Target, the sulfur carrier protein ThiS from Eubacteriales: MNIVLNGKELILAEGMSIENLIEQRGLRPDTIIVEHNLQVVKRERWSSILLKENDQLEILRFVGGG

Starting binder, a nanobody (VHH) of 122 residues: EVQLVESGGGLVQPGGSLTLSCAASGSISSFKVTAWYRQAPGKKRELVAGILRSDYPFYMDSVKGRFTISRDNAKNSVYLQMNSLRAEDTAVYYCAAGSGSSEEIEEVWDYWGQGTLVTVSS

This is the structural model for those sequences.
Amino acid sequence: MNIVLNGKELILAEGMSIENLIEQRGLRPDTIIVEHNLQVVKRERWSSILLKENDQLEILRFVGGG
Amino acid sequence: EVQLVESGGGLVQPGGSLTLSCAASGSISSFKVTAWYRQAPGKKRELVAGILRSDYPFYMDSVKGRFTISRDNAKNSVYLQMNSLRAEDTAVYYCAAGSGSSEEIEEVWDYWGQGTLVTVSS
Repeated sequence: MNIVLNGKELILAEGMSIENLIEQRGLRPDTIIVEHNLQVVKRERWSSILLKENDQLEILRFVGGG
Repeated sequence: EVQLVESGGGLVQPGGSLTLSCAASGSISSFKVTAWYRQAPGKKRELVAGILRSDYPFYMDSVKGRFTISRDNAKNSVYLQMNSLRAEDTAVYYCAAGSGSSEEIEEVWDYWGQGTLVTVSS
């Protein structure tokens, strides 16, 4: 399936959750904010949200300070 | 091309309040996130609070309930209302704005202000 991540198209396996994508990318959950189709989704919901064709996902990372 | 200018810093007693302002020379609404950082002497710069373009606010744990971030798009400004100030809040406060656009999910910050000093002292 094809999604848009941070403005770029990405091809994913069918049945991937937001949590699966975050784990695949090696991201630390406490350092990011995720928006799914223009809505902030909290960490508790990531495993229950399955990505679908043409979903828009924004992942913003805040680990740096300098 | 975008400049961020902080103001509102100063000397305040413990328990007091200050409002910091961050004015942008361009459209603040073009950024995905705007945030306040602070740096105390001898410490690393740390995130204090931020606000997404969608108006979703977020805070570090030590300031939750004391600080409130807000944005006024018409004035191209972001504000940090700081209440119940403590000596440990003494720092230079910086405004930052960014969009982060890589699928590698790099740090989002494109622009930083020059900072405004907040001193909490009796």

The site on ThiS comprises strand residues I33, E35 and E58 to R61, and loop residues N6, G7, L27, L38 to V40, K42 and F62. Numbering is sequential along each chain, and every mutation is in the binder. All structures and mutation effects are inferred from computer predictions rather than measured. Each candidate is compared with the parent sequence, the best design up to that point.

## Candidate 1

Q: Is predicted binding gained or reduced with S54→H?

A: Neither; it is about the same. The starting binder has no reliable placement on ThiS, and histidine at this CDR2 position does not supply one. The parent sequence keeps S54.

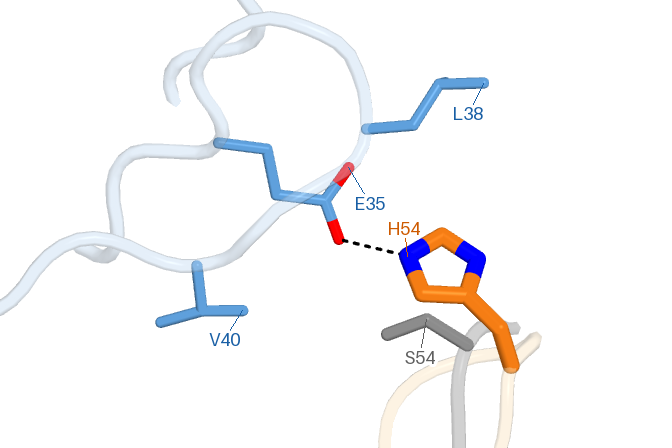
S54→H near target E35, L38 and V40, with the old side chain gray, the new one orange and target residues blue. In every panel, a dashed line is a polar contact in that particular model; the description keeps to bonds found in a majority of the models.

## Candidate 2

Q: How would binding shift if the binder took on Y56→M?

A: It is predicted to weaken, so Y56 stays. A flexible chain replaces an aromatic ring in CDR2, but neither version docks convincingly, so contacts cannot explain the loss.

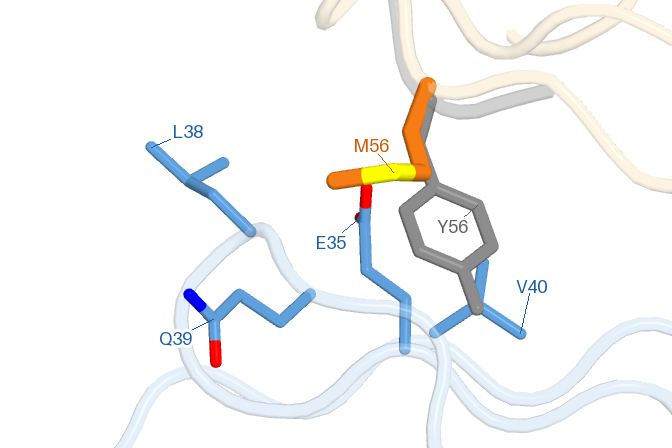
Y56→M near target E35, L38, Q39 and V40, with the old binder overlaid on the new pose.

## Candidate 3

Q: Is the modelled effect of K32→F/I105→A on affinity enhancing, neutral or detrimental?

A: Detrimental, and both are dropped. CDR1 loses a positive charge and CDR3 loses hydrophobic bulk. With the placement still uncertain, neither a particular contact nor either mutation can be blamed.

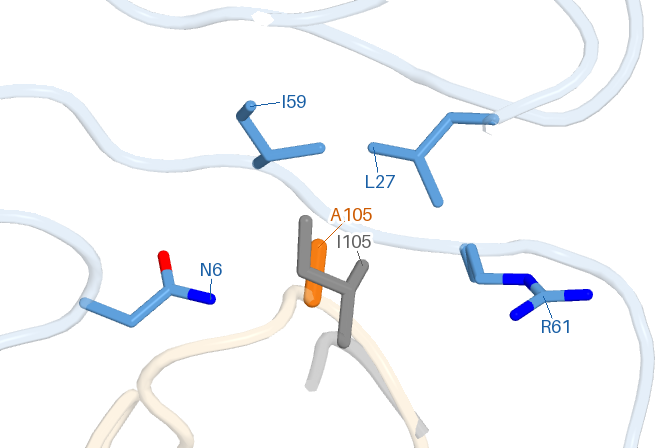
I105→A with target N6, L27, I59 and R61.

## Candidate 4

Q: Is S54→I a gain-of-affinity mutation?

A: Yes, predicted affinity improves. The binder now adopts a credible pose, with I54 in CDR2 resting against target E35. A branched hydrocarbon may cover the nonpolar stem of that glutamate better than serine or histidine does. I54 enters the parent sequence.

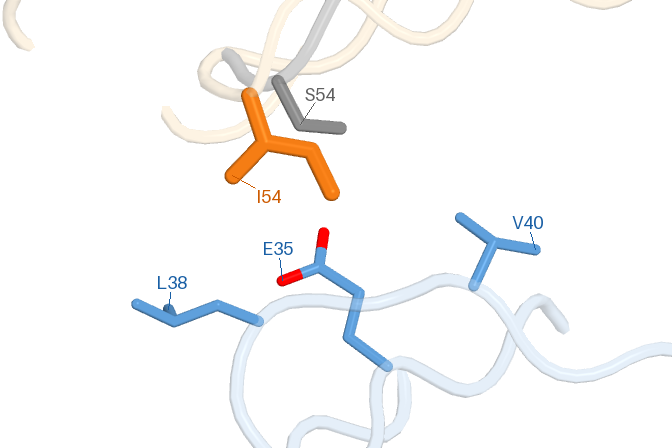
S54→I with target E35, L38 and V40.

## Candidate 5

Q: Is predicted binding gained or reduced with W109→M?

A: Gained, and M109 is kept. W109 in CDR3 lies against target F62, whereas methionine makes no lasting contact. The pose shifts: binder framework residue M60 now meets F62, and binder E103 forms a salt bridge with target R25 and a backbone hydrogen bond with target R61.

In exchange, binder Y37 loses its hydrogen bond to the target V63 backbone, and binder L52 and I105 leave target E35 and L27, respectively. Removing the bulky ring may allow a better overall seating.

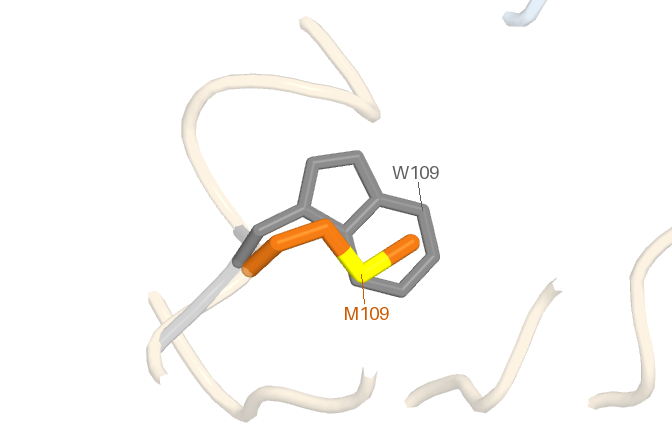
W109→M, with the old binder overlaid on the new pose and no target residue close enough to draw.

## Candidate 6

Q: How would binding shift if the binder took on Y56→N?

A: It is predicted to weaken sharply. Y56 leans on target V40, and with asparagine the binder no longer has a reliable pose. A small polar amide is probably a poor substitute for a ring over this hydrophobic residue. Y56 stays.

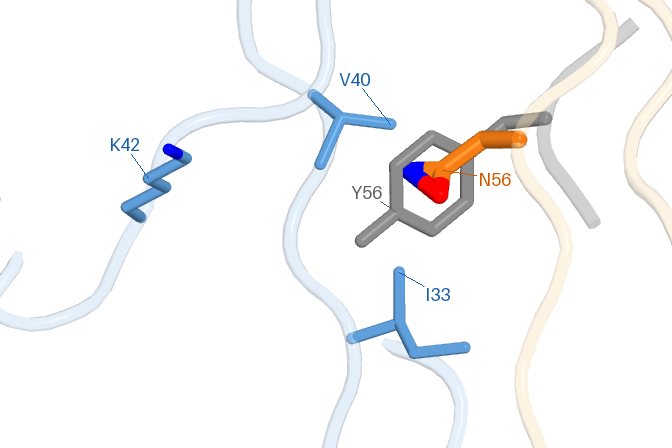
Y56→N with target I33, V40 and K42.

## Candidate 7

Q: Is the modelled effect of S101→R/E103→L on affinity enhancing, neutral or detrimental?

A: Enhancing, and both CDR3 mutations carry forward. S101 only grazes target N6 and K8, while R101 lies against target G7 and hydrogen bonds to its backbone. L103 gives up the salt bridge to target R25 but keeps the backbone bond to R61 and nestles among target L27, I59 and R61. Binder Y56 also reaches target K42.

Leucine plausibly suits its largely nonpolar surroundings, although the gain cannot be assigned to either mutation alone.

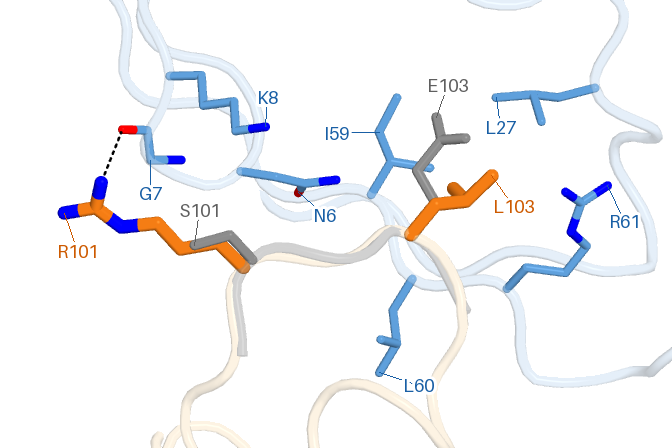
S101→R/E103→L with target N6, G7, K8, L27, I59 and R61.

## Candidate 8

Q: Is F58→M a gain-of-affinity mutation?

A: No, predicted affinity is essentially unchanged. Both side chains contact target I33 and F62 from CDR2, suggesting that another sizeable hydrophobic group can serve here. Binder M60 and L103 gain contact with target G64 and L60, respectively, while binder I105 loses its packing and backbone bond with target R61. The parent sequence keeps F58.

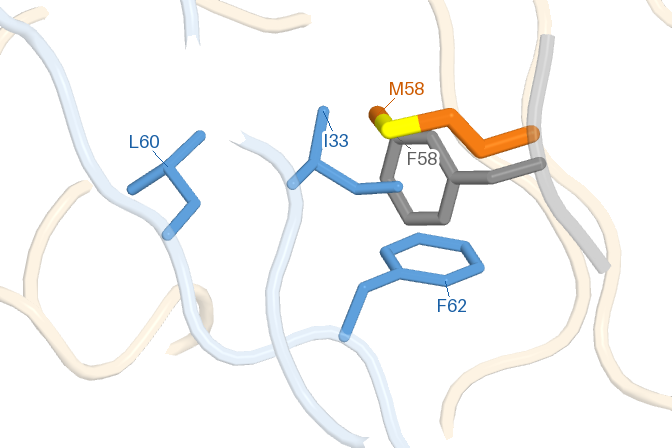
F58→M with target I33, L60 and F62.

## Candidate 9

Q: Is predicted binding gained or reduced with E104→Q?

A: Reduced. E104 in CDR3 forms a salt bridge with target R61, which glutamine merely brushes. Because the two side chains are similar in size, the negative charge is probably what matters. E104 stays.

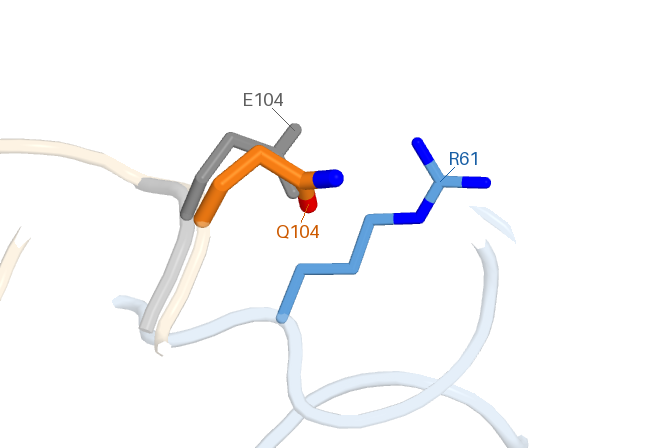
E104→Q with target R61.

## Candidate 10

Q: How would binding shift if the binder took on I54→N/Y59→V?

A: It is predicted to weaken, and neither CDR2 mutation is kept. I54 fits against target E35, Q39 and V40, whereas N54 instead hydrogen bonds to the target L38 backbone. V59 loses the tyrosine's faint contact with target F62.

Binder L52 gains contact with target E35, and binder R101 a salt bridge with target E58, yet these do not compensate. Lost packing at position 54 is a plausible cause, though this pair does not isolate it.

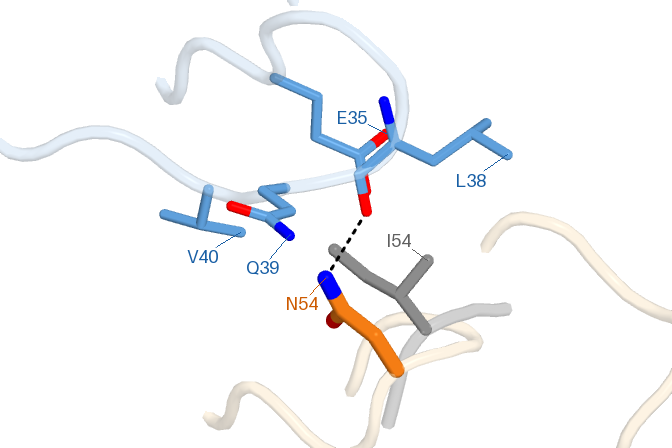
I54→N with target E35, L38, Q39 and V40.

## Candidate 11

Q: Is the modelled effect of F58→Y on affinity enhancing, neutral or detrimental?

A: Detrimental, so F58 stays. Tyrosine retains the contacts with target I33 and F62, although binder Y56 parts from target K42. The contacts explain little, but the added hydroxyl may be unwelcome on a hydrophobic patch that accepts phenylalanine or methionine.

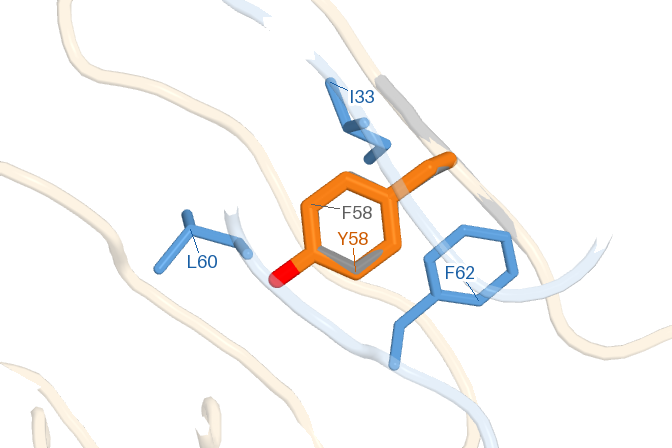
F58→Y with target I33, L60 and F62.

## Candidate 12

Q: Is K32→R a gain-of-affinity mutation?

A: Yes, predicted affinity improves. Arginine preserves this CDR1 position's salt bridge with target E58 and adds a hydrogen bond to the target I59 backbone, probably because its broad guanidinium group can serve both partners. Binder L52 meets target E35, and binder F58 and L103 meet target L60, while binder Y56 leaves target K42. R32 joins the parent sequence.

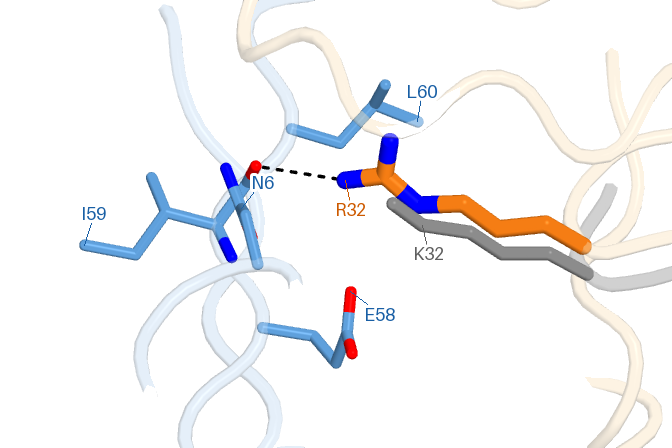
K32→R with target N6, E58, I59 and L60.

## Candidate 13

Q: Is predicted binding gained or reduced with R101→H/S102→E?

A: Gained, and both CDR3 mutations are kept. In the current parent, R101 only skims target N6 and G7. H101 sits against both, with a backbone hydrogen bond to N6 and a hydrogen bond to target E58. Position 102 lightly touches target N6 and I59 before and after, with glutamate also grazing target L60, which binder L103 no longer contacts.

The closer fit points toward histidine, but neither mutation is tested alone.

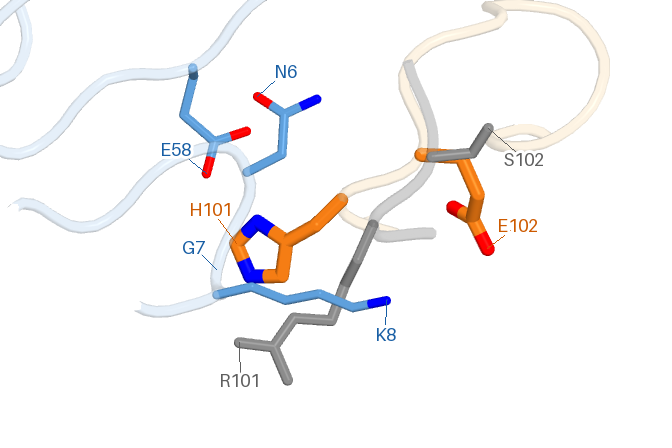
R101→H/S102→E with target N6, G7, K8 and E58.

## Candidate 14

Q: How would binding shift if the binder took on Y56→G/L103→M?

A: It is predicted to weaken greatly, and both are discarded. Glycine forfeits the tyrosine's contacts with target I33 and V40. M103 keeps target L27, I59 and the backbone bond to R61, but loses its packing against R61.

Binder L52, I54 and D55 pick up target I33, L38 and V40, respectively, while binder R32, L52 and F58 lose their respective links to the target I59 backbone, E35 and L60. Earlier results at position 56 make the missing ring the likelier cause.

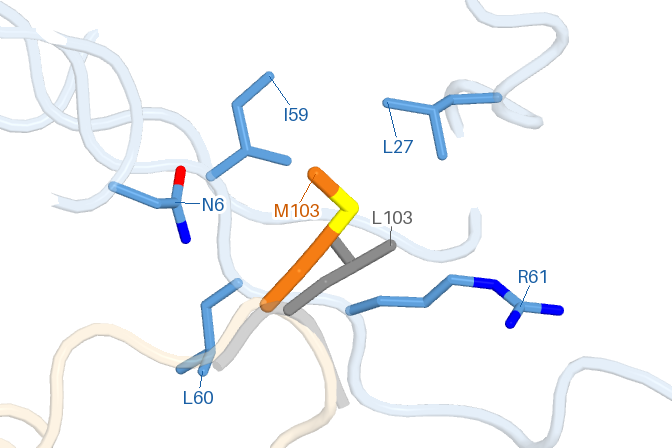
L103→M with target N6, L27, I59, L60 and R61.

## Candidate 15

Q: Is the modelled effect of F58→G/E106→S on affinity enhancing, neutral or detrimental?

A: Detrimental, so the parent sequence stands. F58 covers target I33, L60 and F62, whereas glycine scarcely reaches F62. Position 106 in CDR3 has no stable contact either way. The uncovered hydrophobic patch is the likely cost, though an indirect effect of S106 remains possible.

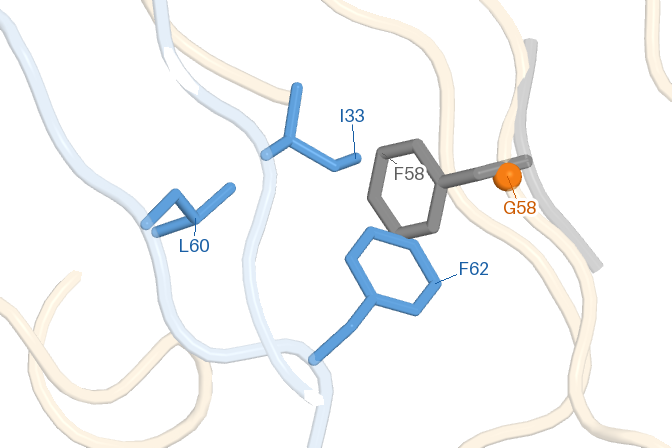
F58→G with target I33, L60 and F62.

## Candidate 16

Q: Is V33→F/Y56→W a gain-of-affinity change?

A: No, predicted affinity falls steeply, and neither is kept. F33 in CDR1 presses on target L60, which valine only grazes. W56 retains target V40 but trades target I33 for K42. Binder R32 loses its bond to the target I59 backbone, and binder I54 and F58 lose target E35 and L60, respectively. Extra bulk at either position may push these neighbours out of place.

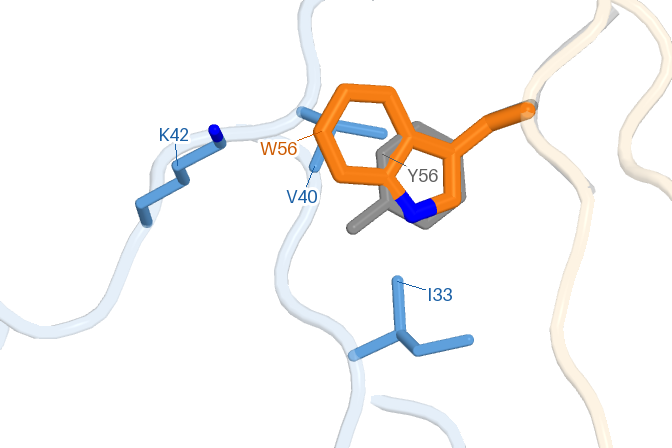
Y56→W with target I33, V40 and K42.

## The resulting design

The best design overall: EVQLVESGGGLVQPGGSLTLSCAASGSISSFRVTAWYRQAPGKKRELVAGILRIDYPFYMDSVKGRFTISRDNAKNSVYLQMNSLRAEDTAVYYCAAGSGHELEIEEVMDYWGQGTLVTVSS

It carries K32→R/S54→I/S101→H/S102→E/E103→L/W109→M. Its interface is modelled with confidence, and its predicted binding is far better than that of the starting nanobody.

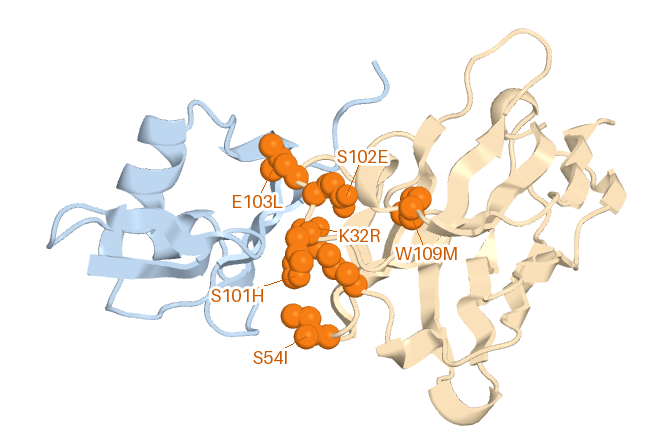
The whole final complex, with the target pale blue, the binder pale orange and side chains that differ from the start as orange spheres.

## What ThiS wants from a binder

The predictions favor hydrophobic cover for target I33, V40, L60 and F62. In CDR2, that means isoleucine at 54, tyrosine at 56 and phenylalanine at 58, where methionine does about as well. Binder L52 adds contact with target E35, and binder L47, M60 and I105 gather around target F62.

They also favor polar anchors along the target strand from E58 to R61: binder R32 pairs with E58, binder E104 pairs with R61, and binder L103 and I105 bond backbone to backbone with R61. Leucine at 103 beside target L27 and I59, and histidine at 101 beside target N6, G7 and E58, appear well suited, though each arrives with a second mutation. At 109, methionine is preferred to tryptophan despite making no stable contact.

The predictions argue against replacing binder Y56, neutralizing E104 or adding a hydroxyl to F58. Less certainly, since the evidence comes from paired mutations, they disfavor asparagine at 54, glycine at 58 and extra bulk at 33.